The target is a STAS domain-containing protein from Planctomycetota.

Target sequence: MTNTSLPRIEKHGAVHVLRSSGPLRSETAVPLDELTSRTMTGNTPAVIVDLTDTPLIDGSGLEWLSELSERCCHRGGCVRLCNVNELCADILRITGVGARIESFTDLTRALGSFA

Starting minibinder sequence: SNAELVRQFRRAVRRARRKGYRRFPVVFTEEDEDGDWVLIVTFVPDPDDPDVADKEPETVRIRLLNN

Nothing here was tested at the bench; all structures and effects on binding are a model's predictions.

Problem: The binder's Phe9, in its first helix, rests against the target's Leu87, Asp90, Ile91 and Ile94. What does p.Phe9Tyr do to the starting design?

Solution: The mutation is predicted to be damaging, so the start remains the working design. The model cannot place this mutant reliably on the target. Tyrosine adds only a hydroxyl, which is probably costly to bury among mostly nonpolar side chains.

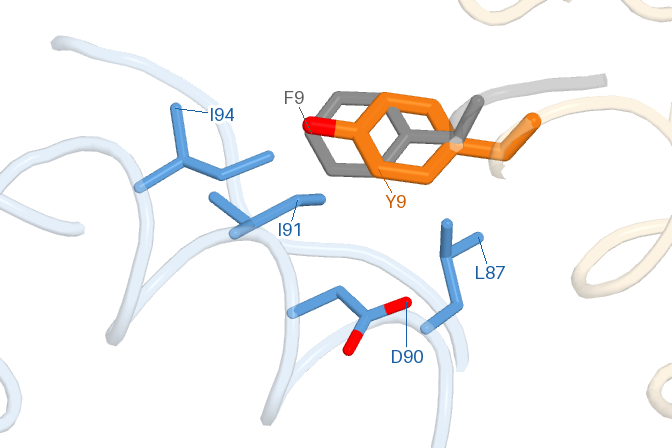
The p.Phe9Tyr site, with the old side chain in gray, the new one in orange, and target residues Leu87, Asp90, Ile91 and Ile94 in blue. In every panel, a dashed line is a polar contact in that particular model; only those that persist from model to model count as bonds in the text.

Problem: A helical turn away, the binder's Leu5 leans on target Leu87. How does p.Leu5Trp compare?

Solution: It is predicted to be tolerated, with no real gain, and is not kept. Tryptophan only grazes Leu87, while binder Trp37 and Leu64 pick up contacts with target Leu56 and Leu87, respectively. The larger ring apparently finds no pocket to fill.

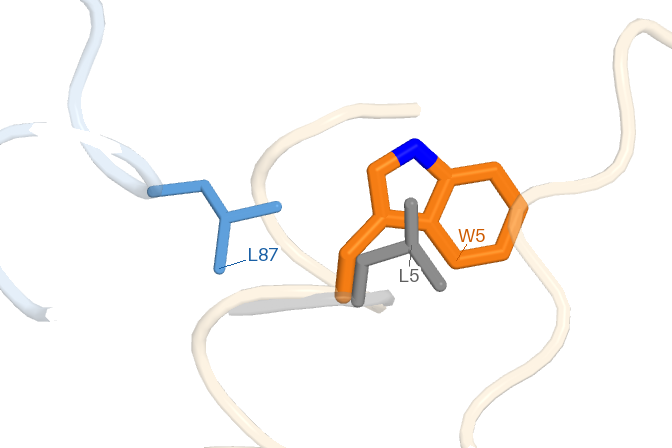
The p.Leu5Trp site beside target Leu87.

Problem: Val27, on the binder's first strand, touches target Asp58 and shares a backbone hydrogen bond with target Gly59. What follows from p.Val27Leu?

Solution: This mutant is far more likely to bind, by the model, and becomes the working design. Leucine keeps both interactions and also reaches target Ile91. Binder Thr29 gains a backbone hydrogen bond to target Arg25, and binder Leu39 meets target Leu56. The longer side chain probably fills a hydrophobic gap and helps seat the strand.

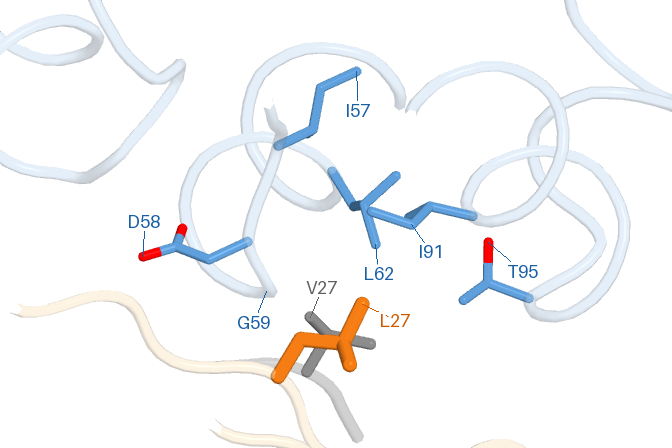
The p.Val27Leu site among target Ile57, Asp58, Gly59, Leu62, Ile91 and Thr95.

Problem: The binder's Arg10 forms a salt bridge with target Asp90, close to the like-charged target Arg93. Its Trp37, on the second strand, lies against target Pro23 and Arg25. What happens with p.Arg10Tyr/p.Trp37Tyr?

Solution: The pair is predicted to impair binding severely and is dropped. No dependable bound arrangement emerges. Losing the charge and shrinking the ring could each matter, but their effects cannot be separated.

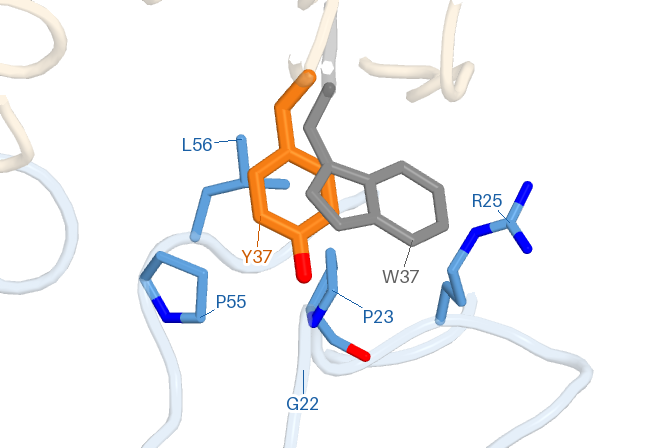
The p.Trp37Tyr site, overlaid on the earlier design's pose, with target Gly22, Pro23, Arg25, Pro55 and Leu56.

Problem: From a binder loop, Phe24 contacts target Ile94 and Thr95. How does p.Phe24Pro fare?

Solution: The mutation is predicted to be advantageous and joins the working design. Proline makes only faint contact with those residues, so packing does not explain the gain. Its ring restricts the backbone and may steady the loop in a suitable shape.

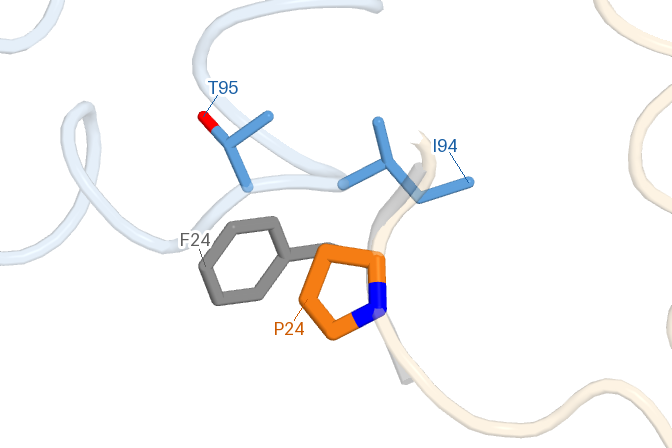
The p.Phe24Pro site near target Ile94 and Thr95.

Problem: Binder Leu5 now just brushes target Leu87, while binder Arg10 forms salt bridges with target Glu86 and Asp90. What is the effect of p.Leu5Arg/p.Arg10Phe?

Solution: The mutant is inferior by the score and is set aside. Arg5 still brushes Leu87, and binder Pro25 gains contact with target Ile94, but Phe10 merely skims target Arg93. The lost salt bridges are a plausible cause, though neither mutation is tested alone.

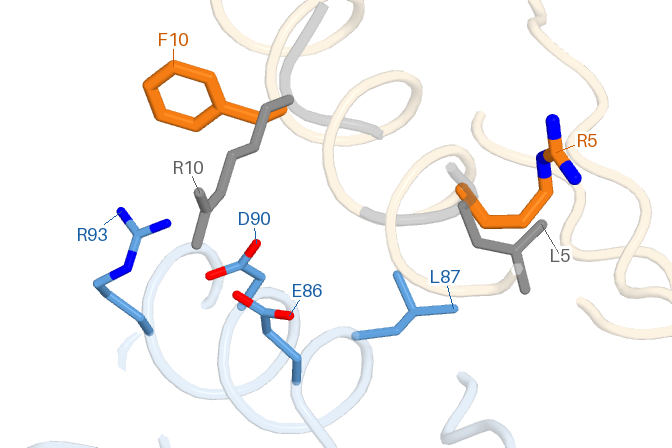
The p.Leu5Arg/p.Arg10Phe sites with target Glu86, Leu87, Asp90 and Arg93.

Problem: Further along the binder helix, Val13 sits against target Ile94. What comes of p.Val13Ile?

Solution: Predicted binding is essentially unchanged, and valine stays. Isoleucine touches the same residue, suggesting that its extra carbon has little more to reach.

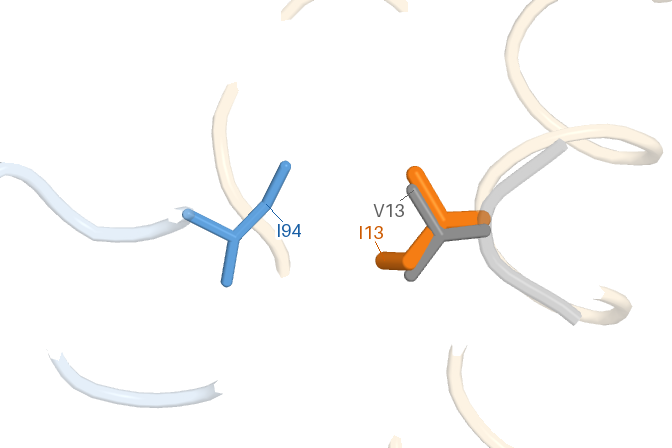
The p.Val13Ile site beside target Ile94.

Problem: Early in the binder helix, Asn2 lightly touches target Asn85, Glu86 and Leu87. Binder Trp37 lies against target Thr2, Pro23 and Arg25. Where does p.Asn2Asp/p.Trp37Arg rank?

Solution: By the model, it is far less likely to bind, and it is discarded. Asp2 has no stable contact, and Arg37 retains only Pro23. Binder Leu39 and Leu64 also lose hold of target Leu56 and Pro55, respectively. Trading a broad ring for a positive charge near Arg25 may be responsible, although an aspartate near Glu86 could also be repelled.

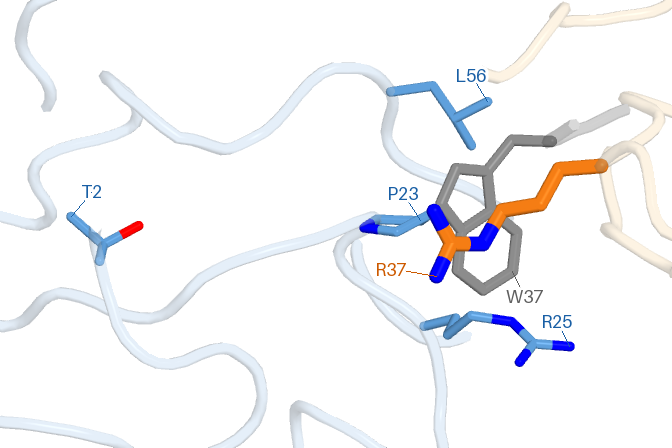
The p.Trp37Arg site with target Thr2, Pro23, Arg25 and Leu56.

Problem: With binder Asn2 still at the fringe of target Asn85, Glu86 and Leu87, what does p.Asn2Ile do?

Solution: The mutant is about level by the score and is not adopted. Isoleucine makes the same glancing contacts, so this position seems too peripheral to reward hydrophobicity.

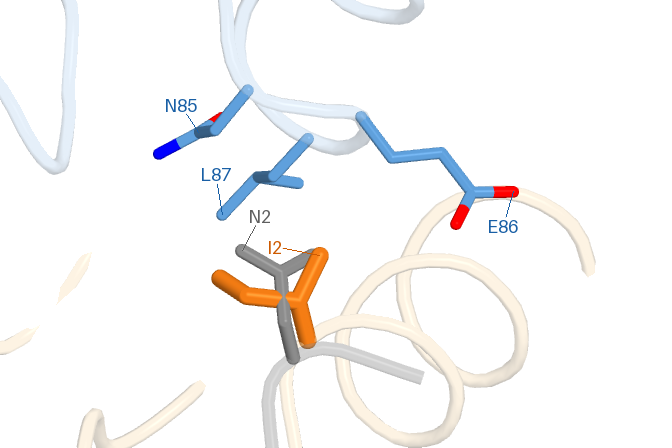
The p.Asn2Ile site near target Asn85, Glu86 and Leu87.

Problem: Binder Arg10 pairs with target Glu86 and Asp90. Thr29, on the binder's first strand, makes side-chain and backbone hydrogen bonds to target Arg25 and Asp58, and touches target Leu56. How does p.Arg10Lys/p.Thr29Val compare?

Solution: Together the mutations are predicted to be tolerated, but the working design stands. Lysine retains the Asp90 salt bridge. Valine gives up the side-chain hydrogen bonds, keeps the backbone ones, and nestles against target Pro23, Arg25, Leu56 and Asp58. Preserving charge at one position and shape at the other may suffice.

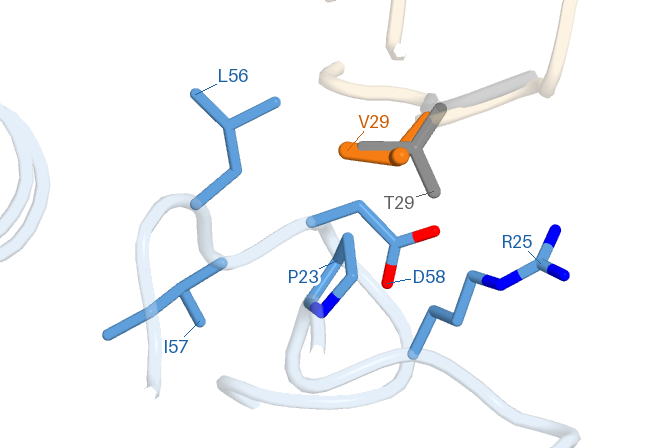
The p.Thr29Val site among target Pro23, Arg25, Leu56, Ile57 and Asp58.

Problem: Binder Asn2 skims target Asn85, Glu86 and Leu87, and binder Val13 contacts target Ile94. What results from p.Asn2His/p.Val13Leu?

Solution: The mutant is about as likely to bind, by the model, and neither mutation is kept. His2 settles against Asn85 and Leu87, Leu13 holds on to Ile94, and binder Pro25 also reaches Ile94. These added contacts apparently contribute little overall.

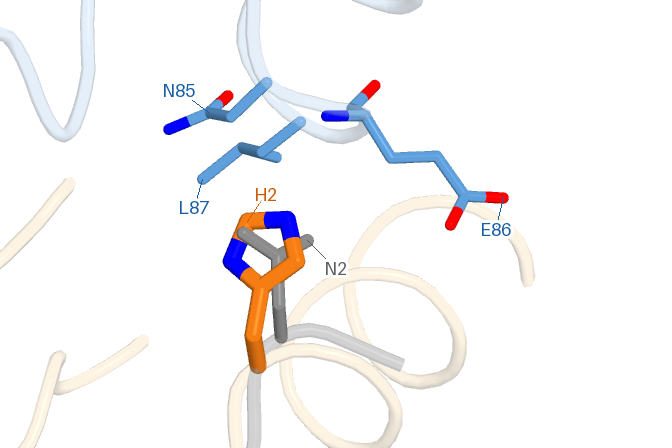
The p.Asn2His site with target Asn85, Glu86 and Leu87.

Problem: Arg17, in the binder helix, rests on target Ile94. What happens when p.Arg17Glu reverses its charge?

Solution: The reversal is predicted to be neutral, and arginine stays. Glutamate has no lasting contact with the target, which suggests that the arginine's contact is dispensable.

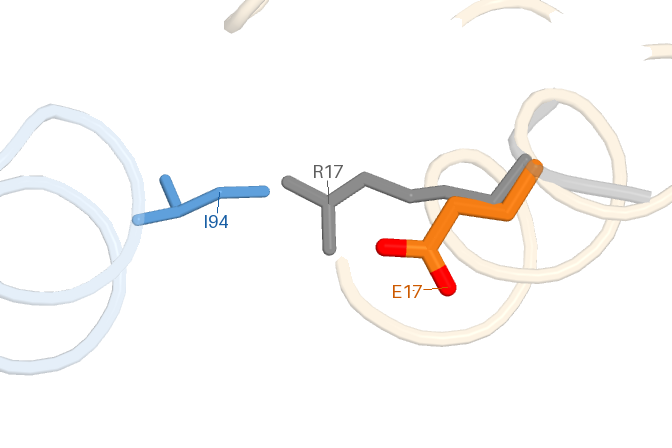
The p.Arg17Glu site near target Ile94.

Problem: Binder Leu5 grazes target Leu87, and Phe28, on the binder's first strand, scarcely meets target Asp58. What does p.Leu5Ala/p.Phe28Lys bring?

Solution: The pair is predicted to improve binding, and both mutations enter the working design. Both contacts stay faint, while binder Pro24 now presses against target Thr95. The contacts offer little explanation. Removing exposed hydrophobic bulk or placing a positive charge near Asp58 might help, but neither mutation can take the credit alone.

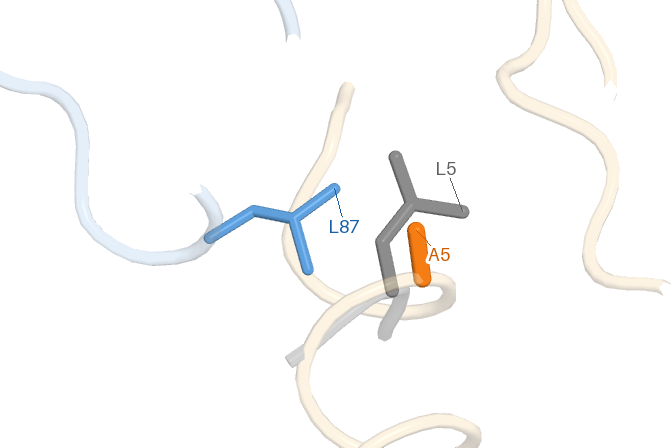
The p.Leu5Ala site beside target Leu87.

Problem: In the binder helix, Ala5 hardly reaches target Leu87, whereas Val6 sits against target Glu86 and Leu87. How does p.Ala5Trp/p.Val6His fare?

Solution: This combination is predicted to be damaging and is left behind. Trp5 only brushes Leu87. His6 keeps valine's contacts and forms hydrogen bonds with target Glu86 and Asp90, but binder Arg10 loses its salt bridge to Glu86. Histidine may compete with arginine for these acids. Tryptophan was tolerated in place of Leu5 earlier, yet replacing alanine could still carry a cost.

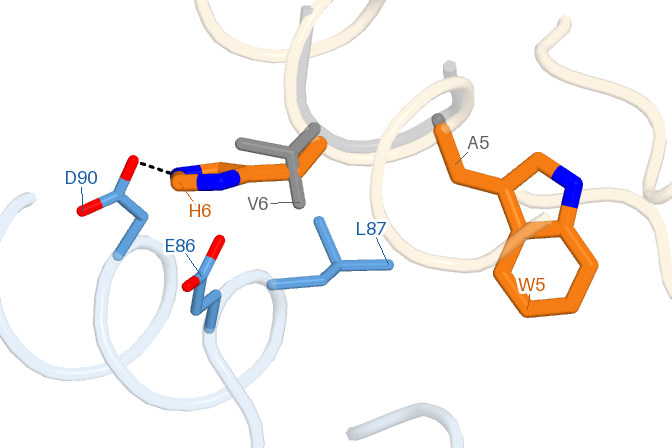
The p.Ala5Trp/p.Val6His sites with target Glu86, Leu87 and Asp90.

Problem: Binder Leu27 contacts target Asp58 and Ile91, with its backbone hydrogen-bonded to target Gly59. What is the effect of p.Leu27Ala?

Solution: The mutant is less likely to bind, by the model, so leucine stays. Alanine preserves the Asp58 contact and the backbone bond but cannot reach Ile91, which binder Leu39 now touches instead. Since valine also falls short of leucine, reaching Ile91 from this position probably matters.

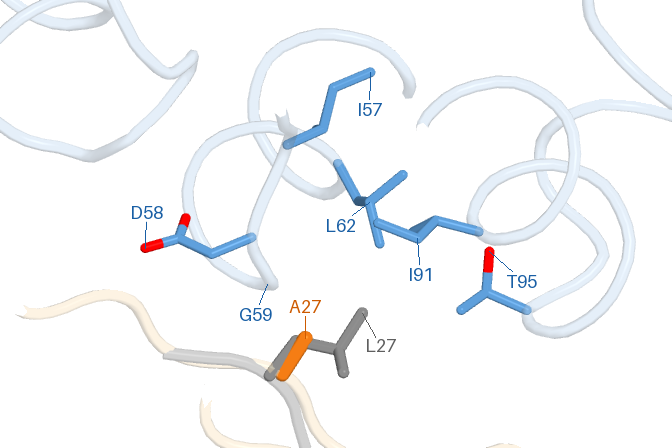
The p.Leu27Ala site among target Ile57, Asp58, Gly59, Leu62, Ile91 and Thr95.

Problem: Binder Thr29 is hydrogen-bonded to target Arg25 and Asp58 and lies against target Leu56. What does p.Thr29Tyr do?

Solution: By the score, the mutant is inferior, and threonine is retained. Tyrosine contacts target Pro23, Arg25, Leu56 and Asp58, but both side-chain and backbone hydrogen bonds disappear. Binder Trp37 also trades target Arg25 for Pro55. Because the tolerated valine mutant kept the backbone bonds, the likely trouble is a bulky ring displacing the strand.

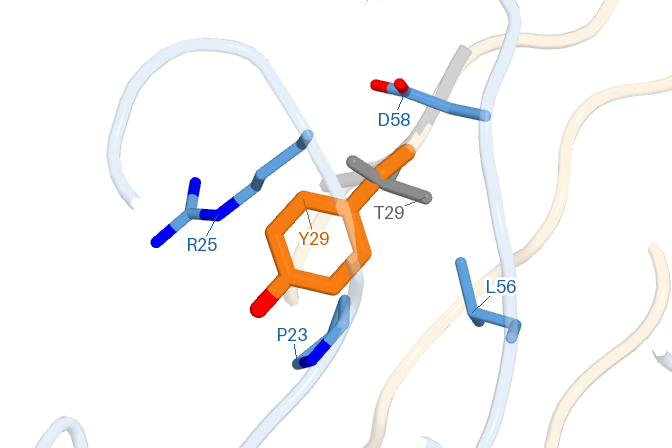
The p.Thr29Tyr site with target Pro23, Arg25, Leu56 and Asp58.

The best design in the series carries p.Leu5Ala/p.Phe24Pro/p.Val27Leu/p.Phe28Lys. It is far superior to the start by the score, and its interface is predicted with confidence.

Final sequence: SNAEAVRQFRRAVRRARRKGYRRPPVLKTEEDEDGDWVLIVTFVPDPDDPDVADKEPETVRIRLLNN

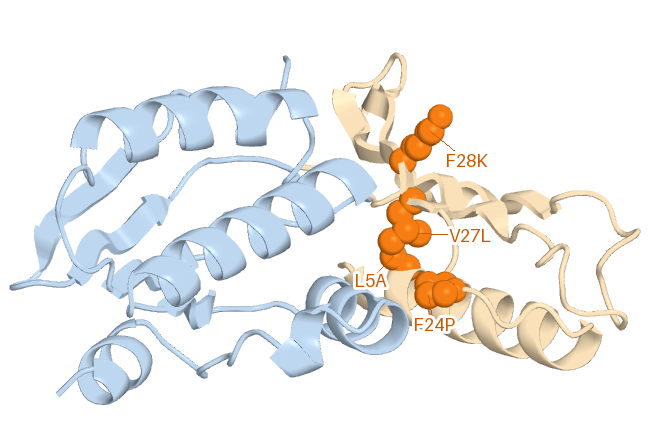
The whole final complex, with the target in pale blue, the binder in pale orange, and side chains that differ from the start as orange spheres.

Against this target, the predictions favor a binder that covers the hydrophobic patch of target Leu87, Ile91 and Ile94, using Val6, Phe9 and an aliphatic side chain with leucine's reach at position 27. Beside that patch, they favor a positive charge at binder position 10, facing target Glu86 and Asp90. The binder's first strand should keep its backbone hydrogen bonds to target Arg25, Asp58 and Gly59, with a compact, branched residue at position 29. Tryptophan at binder position 37 appears to suit target Pro23 and Arg25, although the evidence at positions 6, 10 and 37 comes only from paired mutations.

At the binder's margins, the predictions favor Pro24, and Ala5 together with Lys28, while positions 2, 13 and 17 accept the substitutions tried. They argue against tyrosine at 9 or 29 and short side chains at 27, and more tentatively against histidine at 6, an aromatic residue at 10, or giving up Trp37.